The target is a cytoplasmic protein, or possibly one domain of it. The site in play is formed mostly by loops, where acidic side chains mingle with aromatic ones.

The target sequence: MTISERTETFFGKTVQDYEGGAVTGGPGVVHRLVLDYDDDRSLVALLDEYLAQVDPGQLEALILGRWNEPHDDGPDPVLDRLAELAPQLPRLKALFVGDMTYEECEISWIIQGTRYGHLLQAFPQLEVLRIRGATSLEWQPLTHANLRELTIESGGLPSEIAKALAESSFPALTHLELWLGTDGYGFDGDVALYRQVLATLRTPTLRVLGLRDSEIADDLAVWLAGESWVASLYTLDLSLGTIGDAGAKALLASPHVASLKRLDLSHHYISEPLQAQLRAAIPGVVLDDAQDSGDDDDRYVAVGE

The starting binder, a 64-residue minibinder with two helices joined by a loop: SPKKIRKIRKAFRTFFKFLGLLGDLINYPISKGRFNRVARERAFDLFIRIVKRFIANLEKILSR

Predicted complex (target, then binder):
Amino acid sequence: MTISERTETFFGKTVQDYEGGAVTGGPGVVHRLVLDYDDDRSLVALLDEYLAQVDPGQLEALILGRWNEPHDDGPDPVLDRLAELAPQLPRLKALFVGDMTYEECEISWIIQGTRYGHLLQAFPQLEVLRIRGATSLEWQPLTHANLRELTIESGGLPSEIAKALAESSFPALTHLELWLGTDGYGFDGDVALYRQVLATLRTPTLRVLGLRDSEIADDLAVWLAGESWVASLYTLDLSLGTIGDAGAKALLASPHVASLKRLDLSHHYISEPLQAQLRAAIPGVVLDDAQDSGDDDDRYVAVGE
Amino acid sequence: SPKKIRKIRKAFRTFFKFLGLLGDLINYPISKGRFNRVARERAFDLFIRIVKRFIANLEKILSR
Repeated sequence: MTISERTETFFGKTVQDYEGGAVTGGPGVVHRLVLDYDDDRSLVALLDEYLAQVDPGQLEALILGRWNEPHDDGPDPVLDRLAELAPQLPRLKALFVGDMTYEECEISWIIQGTRYGHLLQAFPQLEVLRIRGATSLEWQPLTHANLRELTIESGGLPSEIAKALAESSFPALTHLELWLGTDGYGFDGDVALYRQVLATLRTPTLRVLGLRDSEIADDLAVWLAGESWVASLYTLDLSLGTIGDAGAKALLASPHVASLKRLDLSHHYISEPLQAQLRAAIPGVVLDDAQDSGDDDDRYVAVGE
Repeated sequence: SPKKIRKIRKAFRTFFKFLGLLGDLINYPISKGRFNRVARERAFDLFIRIVKRFIANLEKILSR
């Protein structure tokens, strides 16, 4: 499976593509800056053209779509340009970097940036950061007072990213969402590492935890089923991965998950009897997209390329 | 035109880059059996997707 759908809403706003020329749309719109496949411009040049037409002092959200040759080059030039422009963008609260469908670039083949520590320091008011793609991604440990939502979507999240997150501090964090993926695209973590990540990043205000698209989903479920702080979440999202009966049994036995408004296990390998037991015991459970384990024991994550 | 020729060359370079990435996926040397098997089962579909994208990109260039 791959990412086939365009992002339609971001930061409570309707997404509209900007490819150059006159900016259209009103205050309810967020623009996705995007280059066509054969565009000769840089995304930096497109950003400058866009900002010349809007009131940068009022801009609240921005999406960075396909840049030049995303399979070879990362977004660092446009991230650095944004950091340079930060004094002119005092209200920028939400940024999505790498909003591409598989028709533009497969998620695991997007070369990501190395300058997110610098970017976050330039925008102390930023509340939402969403990153798609993790190939060549670098993360610097940092403290950021206002970040409420961090999402990193990947087909394989390297343990070096998780280690850097385990050394970071986001006291306002309410939403943490990580797509872990498979070892073929660089996932080399384990439960002990993600226990460290949550020991550091979990806040009293954390309400949504996603550890999605994981090839170790059963082990994650077993761990989280034993954690009392899980009861304080609104959403625990273990979807898109390989969760099966071992994870389902652990969640069913847990005293901590019945209060969740949403326990998302969509895309799963859970047997029909355990699905029925989960529905009866955990009102918030979502069991969409049951996968057929078929004639072999192999399980596949939903998003790889 | 010289501009159109340059864009056609870019389309071929990108096509071969994606074919190389597919090859890396298929030949992943530290893959677990699960992932290698998934890559092999999906390799044909990925190849077809790469070819379709290449054709679509050429059609855009030639239609302009």

One end of the target's site holds D36, Y37, D38 and D40. The middle includes E69, H71, D72, Y102, E106 and W109, and the far end D183, G184, Y300 and E305.

All structures and binding effects described here were computed, not measured in a laboratory. Each round was compared with the parent sequence, the best design up to that point. Substitutions always name binder positions.

## Round 1: K17L/Y28S/E41Y

With K17L/Y28S/E41Y, predicted affinity fell. The variant could not be placed reliably on the target, so only the old contacts offered clues. Binder K17 had lain against target H71 and formed a salt bridge with D72, which leucine cannot do. Binder Y28 had covered target D183 and G184, and E41 had hydrogen-bonded to target Y300. Any of these changes could have mattered.

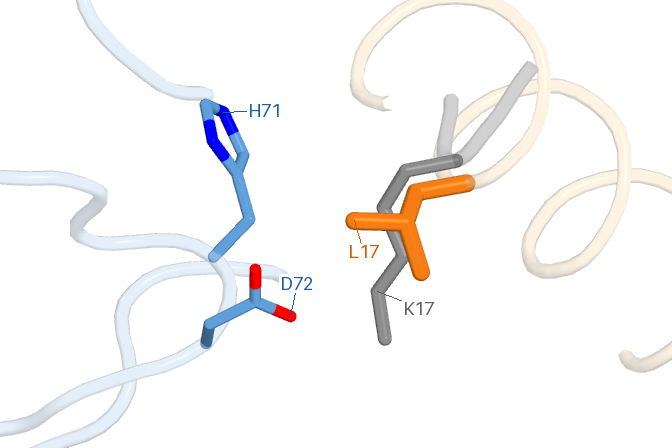
K17L near target H71 and D72, with the old side chain in gray, the new one in orange and target residues in blue. Throughout, dashed lines are the polar contacts of just the one model drawn; the text counts only contacts that most of the models share.

## Round 2: F18Y/R42F/N57Y

F18Y/R42F/N57Y was expected to be a much weaker binder, and its position on the target was uncertain. In the parent sequence, F18 rested on target H71 and W109, N57 touched target Y37, and R42 paired with target E305. Phenylalanine cannot replace that charge pairing, a plausible cost, though the two new tyrosines may also have contributed.

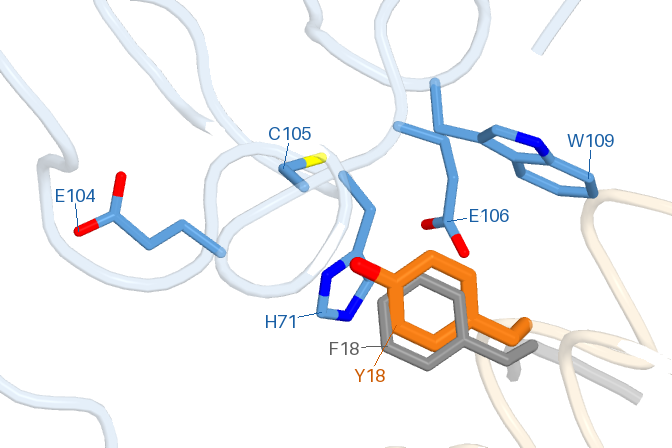
F18Y beside target H71, E106 and W109.

## Round 3: R42Y/L46F/I50V

R42Y/L46F/I50V was less likely to bind, by the model. Again no dependable structure emerged. The arginine facing target E305 was gone, L46 beside the same glutamate became bulkier, and I50 against target W109 became shorter. Lost charge or poorer fit could each explain the result.

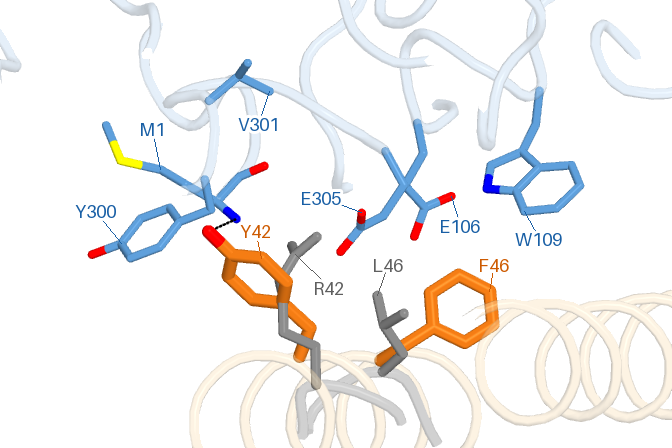
R42Y and L46F among target E106, W109, Y300 and E305.

## Round 4: R13K/F35V/R53D

Predicted affinity fell with R13K/F35V/R53D, and the binding geometry was unresolved. R13K kept a positive charge where the binder had met target E69, while F35V removed a ring from target T182, G184 and Y185. Binder R53 had bonded to the target's Y102 backbone and E106 side chain. An aspartate there would face acidic neighbours and might be repelled.

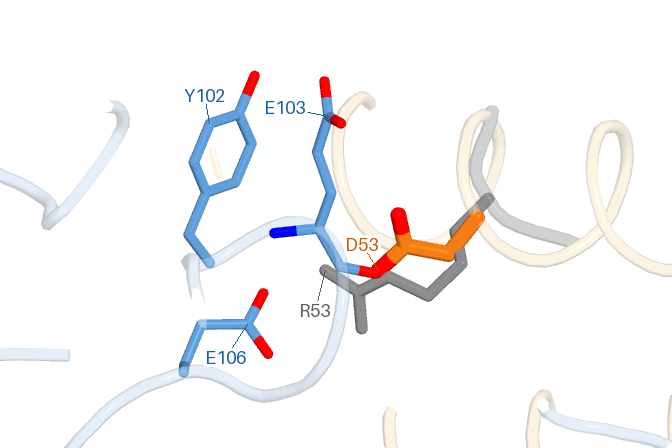
R53D near target Y102, E103 and E106.

## Round 5: A11I/F18Y/R64H

A11I/F18Y/R64H left predicted affinity about the same. Binder I11 still touched target Y37, though without alanine's backbone hydrogen bond, and Y18 kept the contacts with target H71 and W109. H64 gave up the salt bridges to target D36 and D38. These changes were either tolerated or offset one another, which suggests F18Y alone did not cause round 2's drop. The starting design remained the parent sequence.

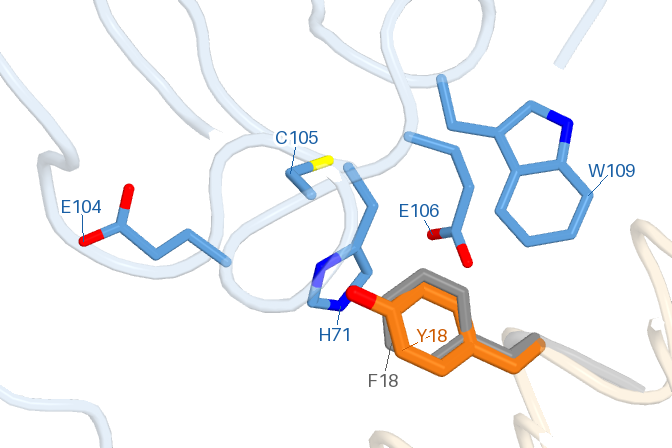
F18Y with target H71, E106 and W109.

## Round 6: T14D/L21F/Y28H

The modelled interface improved with T14D/L21F/Y28H. Binder T14 had merely touched target H71, whereas D14 hydrogen-bonded to both H71 and Y37. A carboxylate is a good acceptor for such partners, which may have outweighed its closeness to the negative target D72.

Binder F21 offered target W109 a broader, aromatic surface than leucine had, and H28 hydrogen-bonded to the target's G184 backbone. Some contacts elsewhere were lost, including binder K7's salt bridge to target D38. No substitution could be credited alone, and all three entered the parent sequence.

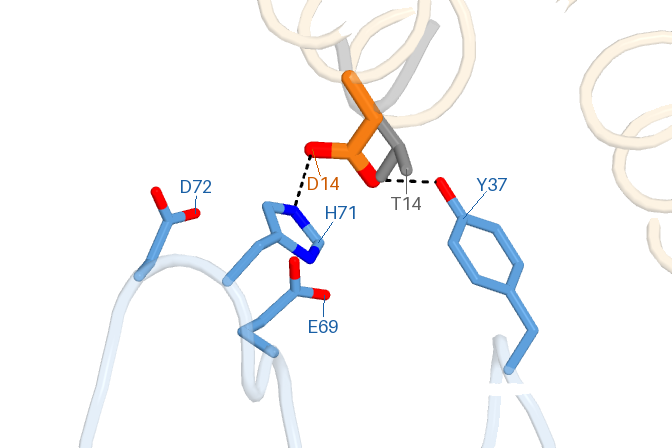
T14D among target Y37, E69, H71 and D72.

## Round 7: K7R/N57Q

K7R/N57Q was expected to bind more weakly. Binder R7 formed salt bridges with target D38 and D40, but lacked lysine's hydrogen bond to the D38 backbone. Q57 touched target Y37 as asparagine had. Binder K60 and R64 lost their packing against target D36 and D38, so the longer side chains may have unsettled this end, although the contacts gave no clear explanation.

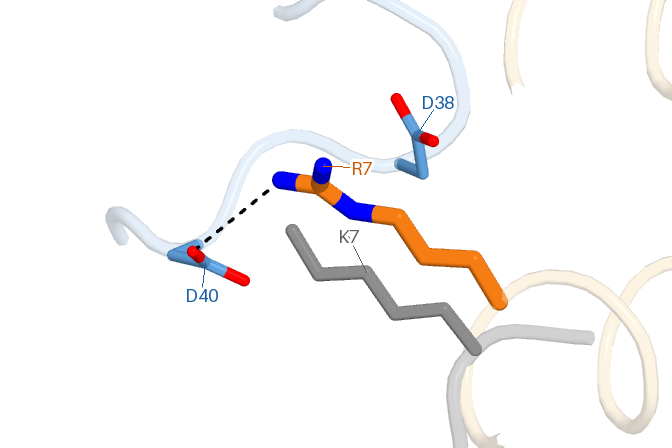
K7R beside target D38 and D40.

## Round 8: F18R/F21L/R64Q

With F18R/F21L/R64Q, the modelled interface deteriorated. Binder R18 stayed against target H71 and W109, adding a salt bridge to E106 and a hydrogen bond to the E104 backbone. L21 still reached W109, while Q64 made no lasting contact in place of arginine's bridges to target D36 and D38. Since round 5 had tolerated losing those bridges, removing both rings beside W109 was the likelier cost.

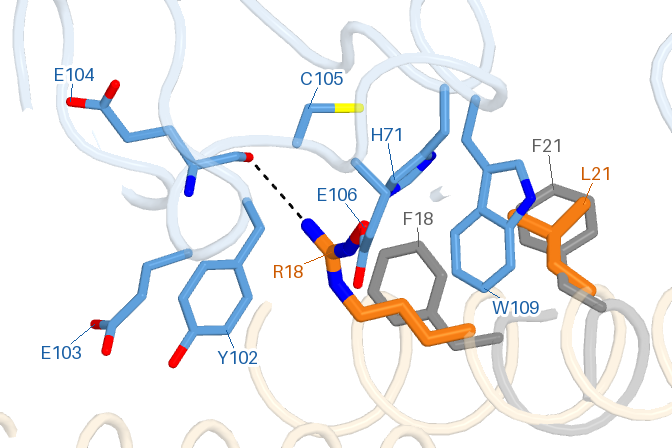
F18R and F21L around target H71, E106 and W109.

## Round 9: K3R/K7N

Predicted affinity rose with K3R/K7N. Binder R3 kept lysine's salt bridge to target D40 and took over the hydrogen bond to the D38 backbone from position 7, where asparagine now simply rested against D38. Arginine's broad tip can serve a carboxylate and a backbone carbonyl together, which may have suited this loop. Binder R6 also regained a bridge to D40, and K10 drew against target Y37. Both substitutions were carried forward.

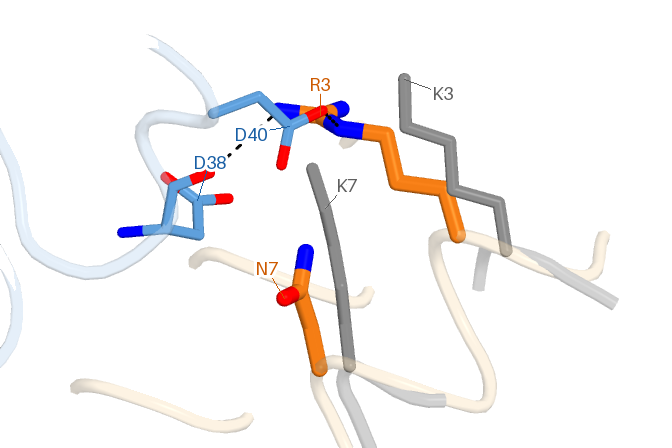
K3R and K7N next to target D38 and D40.

## Round 10: R3K/K10H

R3K/K10H was far less likely to bind, by the model. Binder K3 still paired with target D40 but no longer bonded to the D38 backbone. H10 hydrogen-bonded to target D38, abandoning lysine's salt bridge with E69. A short, mostly neutral histidine probably could not span target Y37 and E69 as lysine had. Distant contacts also vanished, including binder R34's bridge to target D183.

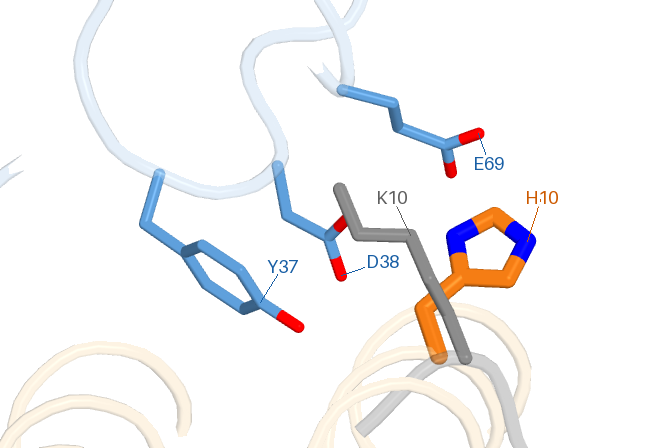
K10H among target Y37, D38 and E69.

## Round 11: N36K/R42V/K60S

Predicted affinity fell steeply with N36K/R42V/K60S, and no reliable complex was obtained. Binder N36 had only grazed target D298. R42, however, had engaged both target Y300 and E305, and K60 had formed a salt bridge with target D36. Valine and serine offer neither the reach nor the charge, so the binder may have lost anchors at both ends.

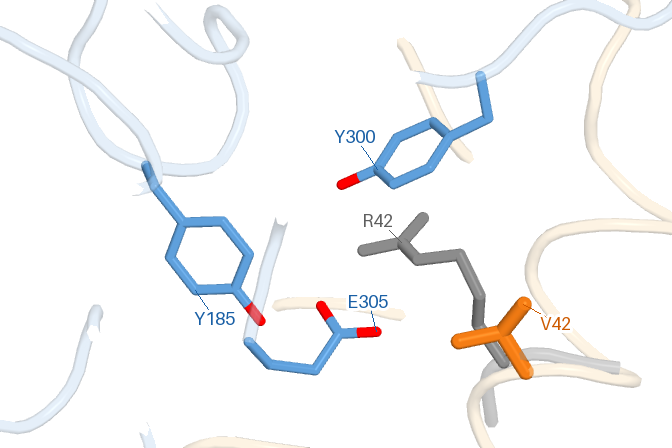
R42V near target Y185, Y300 and E305, with the variant overlaid on the earlier design's pose.

## Round 12: K32E/R64E

The modelled interface deteriorated sharply with K32E/R64E. Binder K32 had only brushed target D183, and E32 found no stable partner. E64 placed a negative charge near target D38, where arginine had paired with D36 and D38. Unlike the histidine of round 5, it probably introduced repulsion, and both reversals made the binder less complementary to an acidic site.

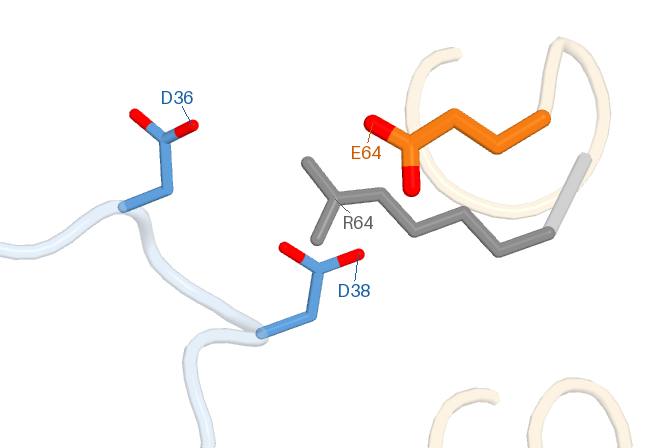
R64E facing target D36 and D38.

## Round 13: K10R/F21N/L46T

K10R/F21N/L46T was expected to be a far weaker binder. R10 kept the bonds to target E69 and the Y37 backbone, though it no longer lay against Y37. Binder N21 still touched target W109, while T46 left that tryptophan and hydrogen-bonded to target E305. Replacing two hydrophobic neighbours of W109 with small polar residues plausibly left its ring poorly covered.

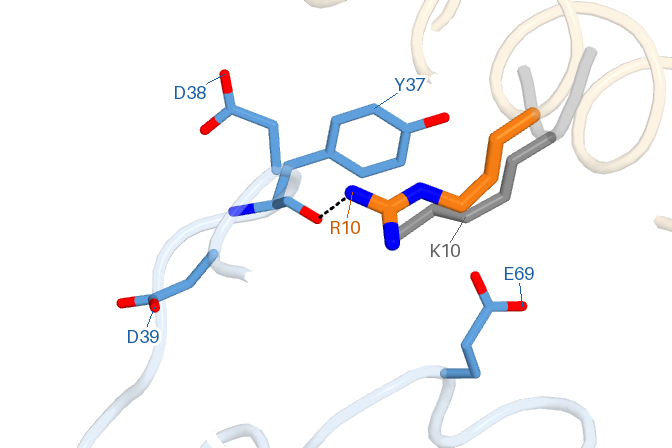
K10R with target Y37, D38 and E69.

## Round 14: H28Y/R53V

H28Y/R53V was more likely to bind, by the model. The restored Y28 hydrogen-bonded to target D183 and lay against D183 and G184, just as histidine did in the parent sequence. Binder V53 exchanged arginine's bonds to target E106 and the Y102 backbone for packing against Y102 and E103, and L46 gained contact with target E106 and E305. A compact side chain may have let the second helix sit closer, though neither substitution was tested alone. Both were kept.

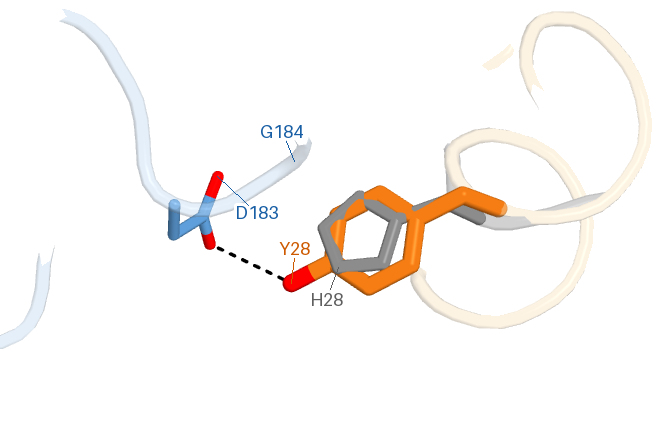
H28Y beside target D183 and G184.

## What the target wants

Round 14 gave the best design, which differed from the start by K3R/K7N/T14D/L21F/R53V and had a much higher predicted affinity and a confidently modelled interface.

The final sequence: SPRKIRNIRKAFRDFFKFLGFLGDLINYPISKGRFNRVARERAFDLFIRIVKVFIANLEKILSR

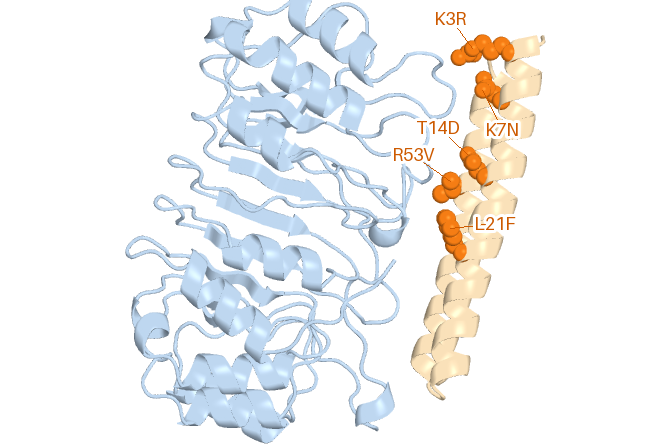
The final complex, with the target in pale blue, the binder in pale orange and side chains that differ from the start as orange spheres.

Because substitutions always came in groups, the preferences at single positions are inferences. The predictions favored a hydrophobic core around target W109, with aromatic rings at binder positions 18 and 21, supported by L46 and I50. They also favored hydrogen-bonding groups at D14, facing target Y37 and H71, and at Y28, facing target D183.

Around that core, the preferred designs matched long, positive binder side chains to target acids: R3 to D40, K10 to E69, K17 to D72, R42 to E305, and K60 and R64 to the D36–D38 stretch. Every variant that replaced R42 fared worse in the model. Yet more positive charge was not always better, since the best design had neutral, compact residues at 7 and 53.

The predictions argued against acids at binder positions 53 and 64, small polar residues beside target W109, and giving up good packing merely to add a salt bridge.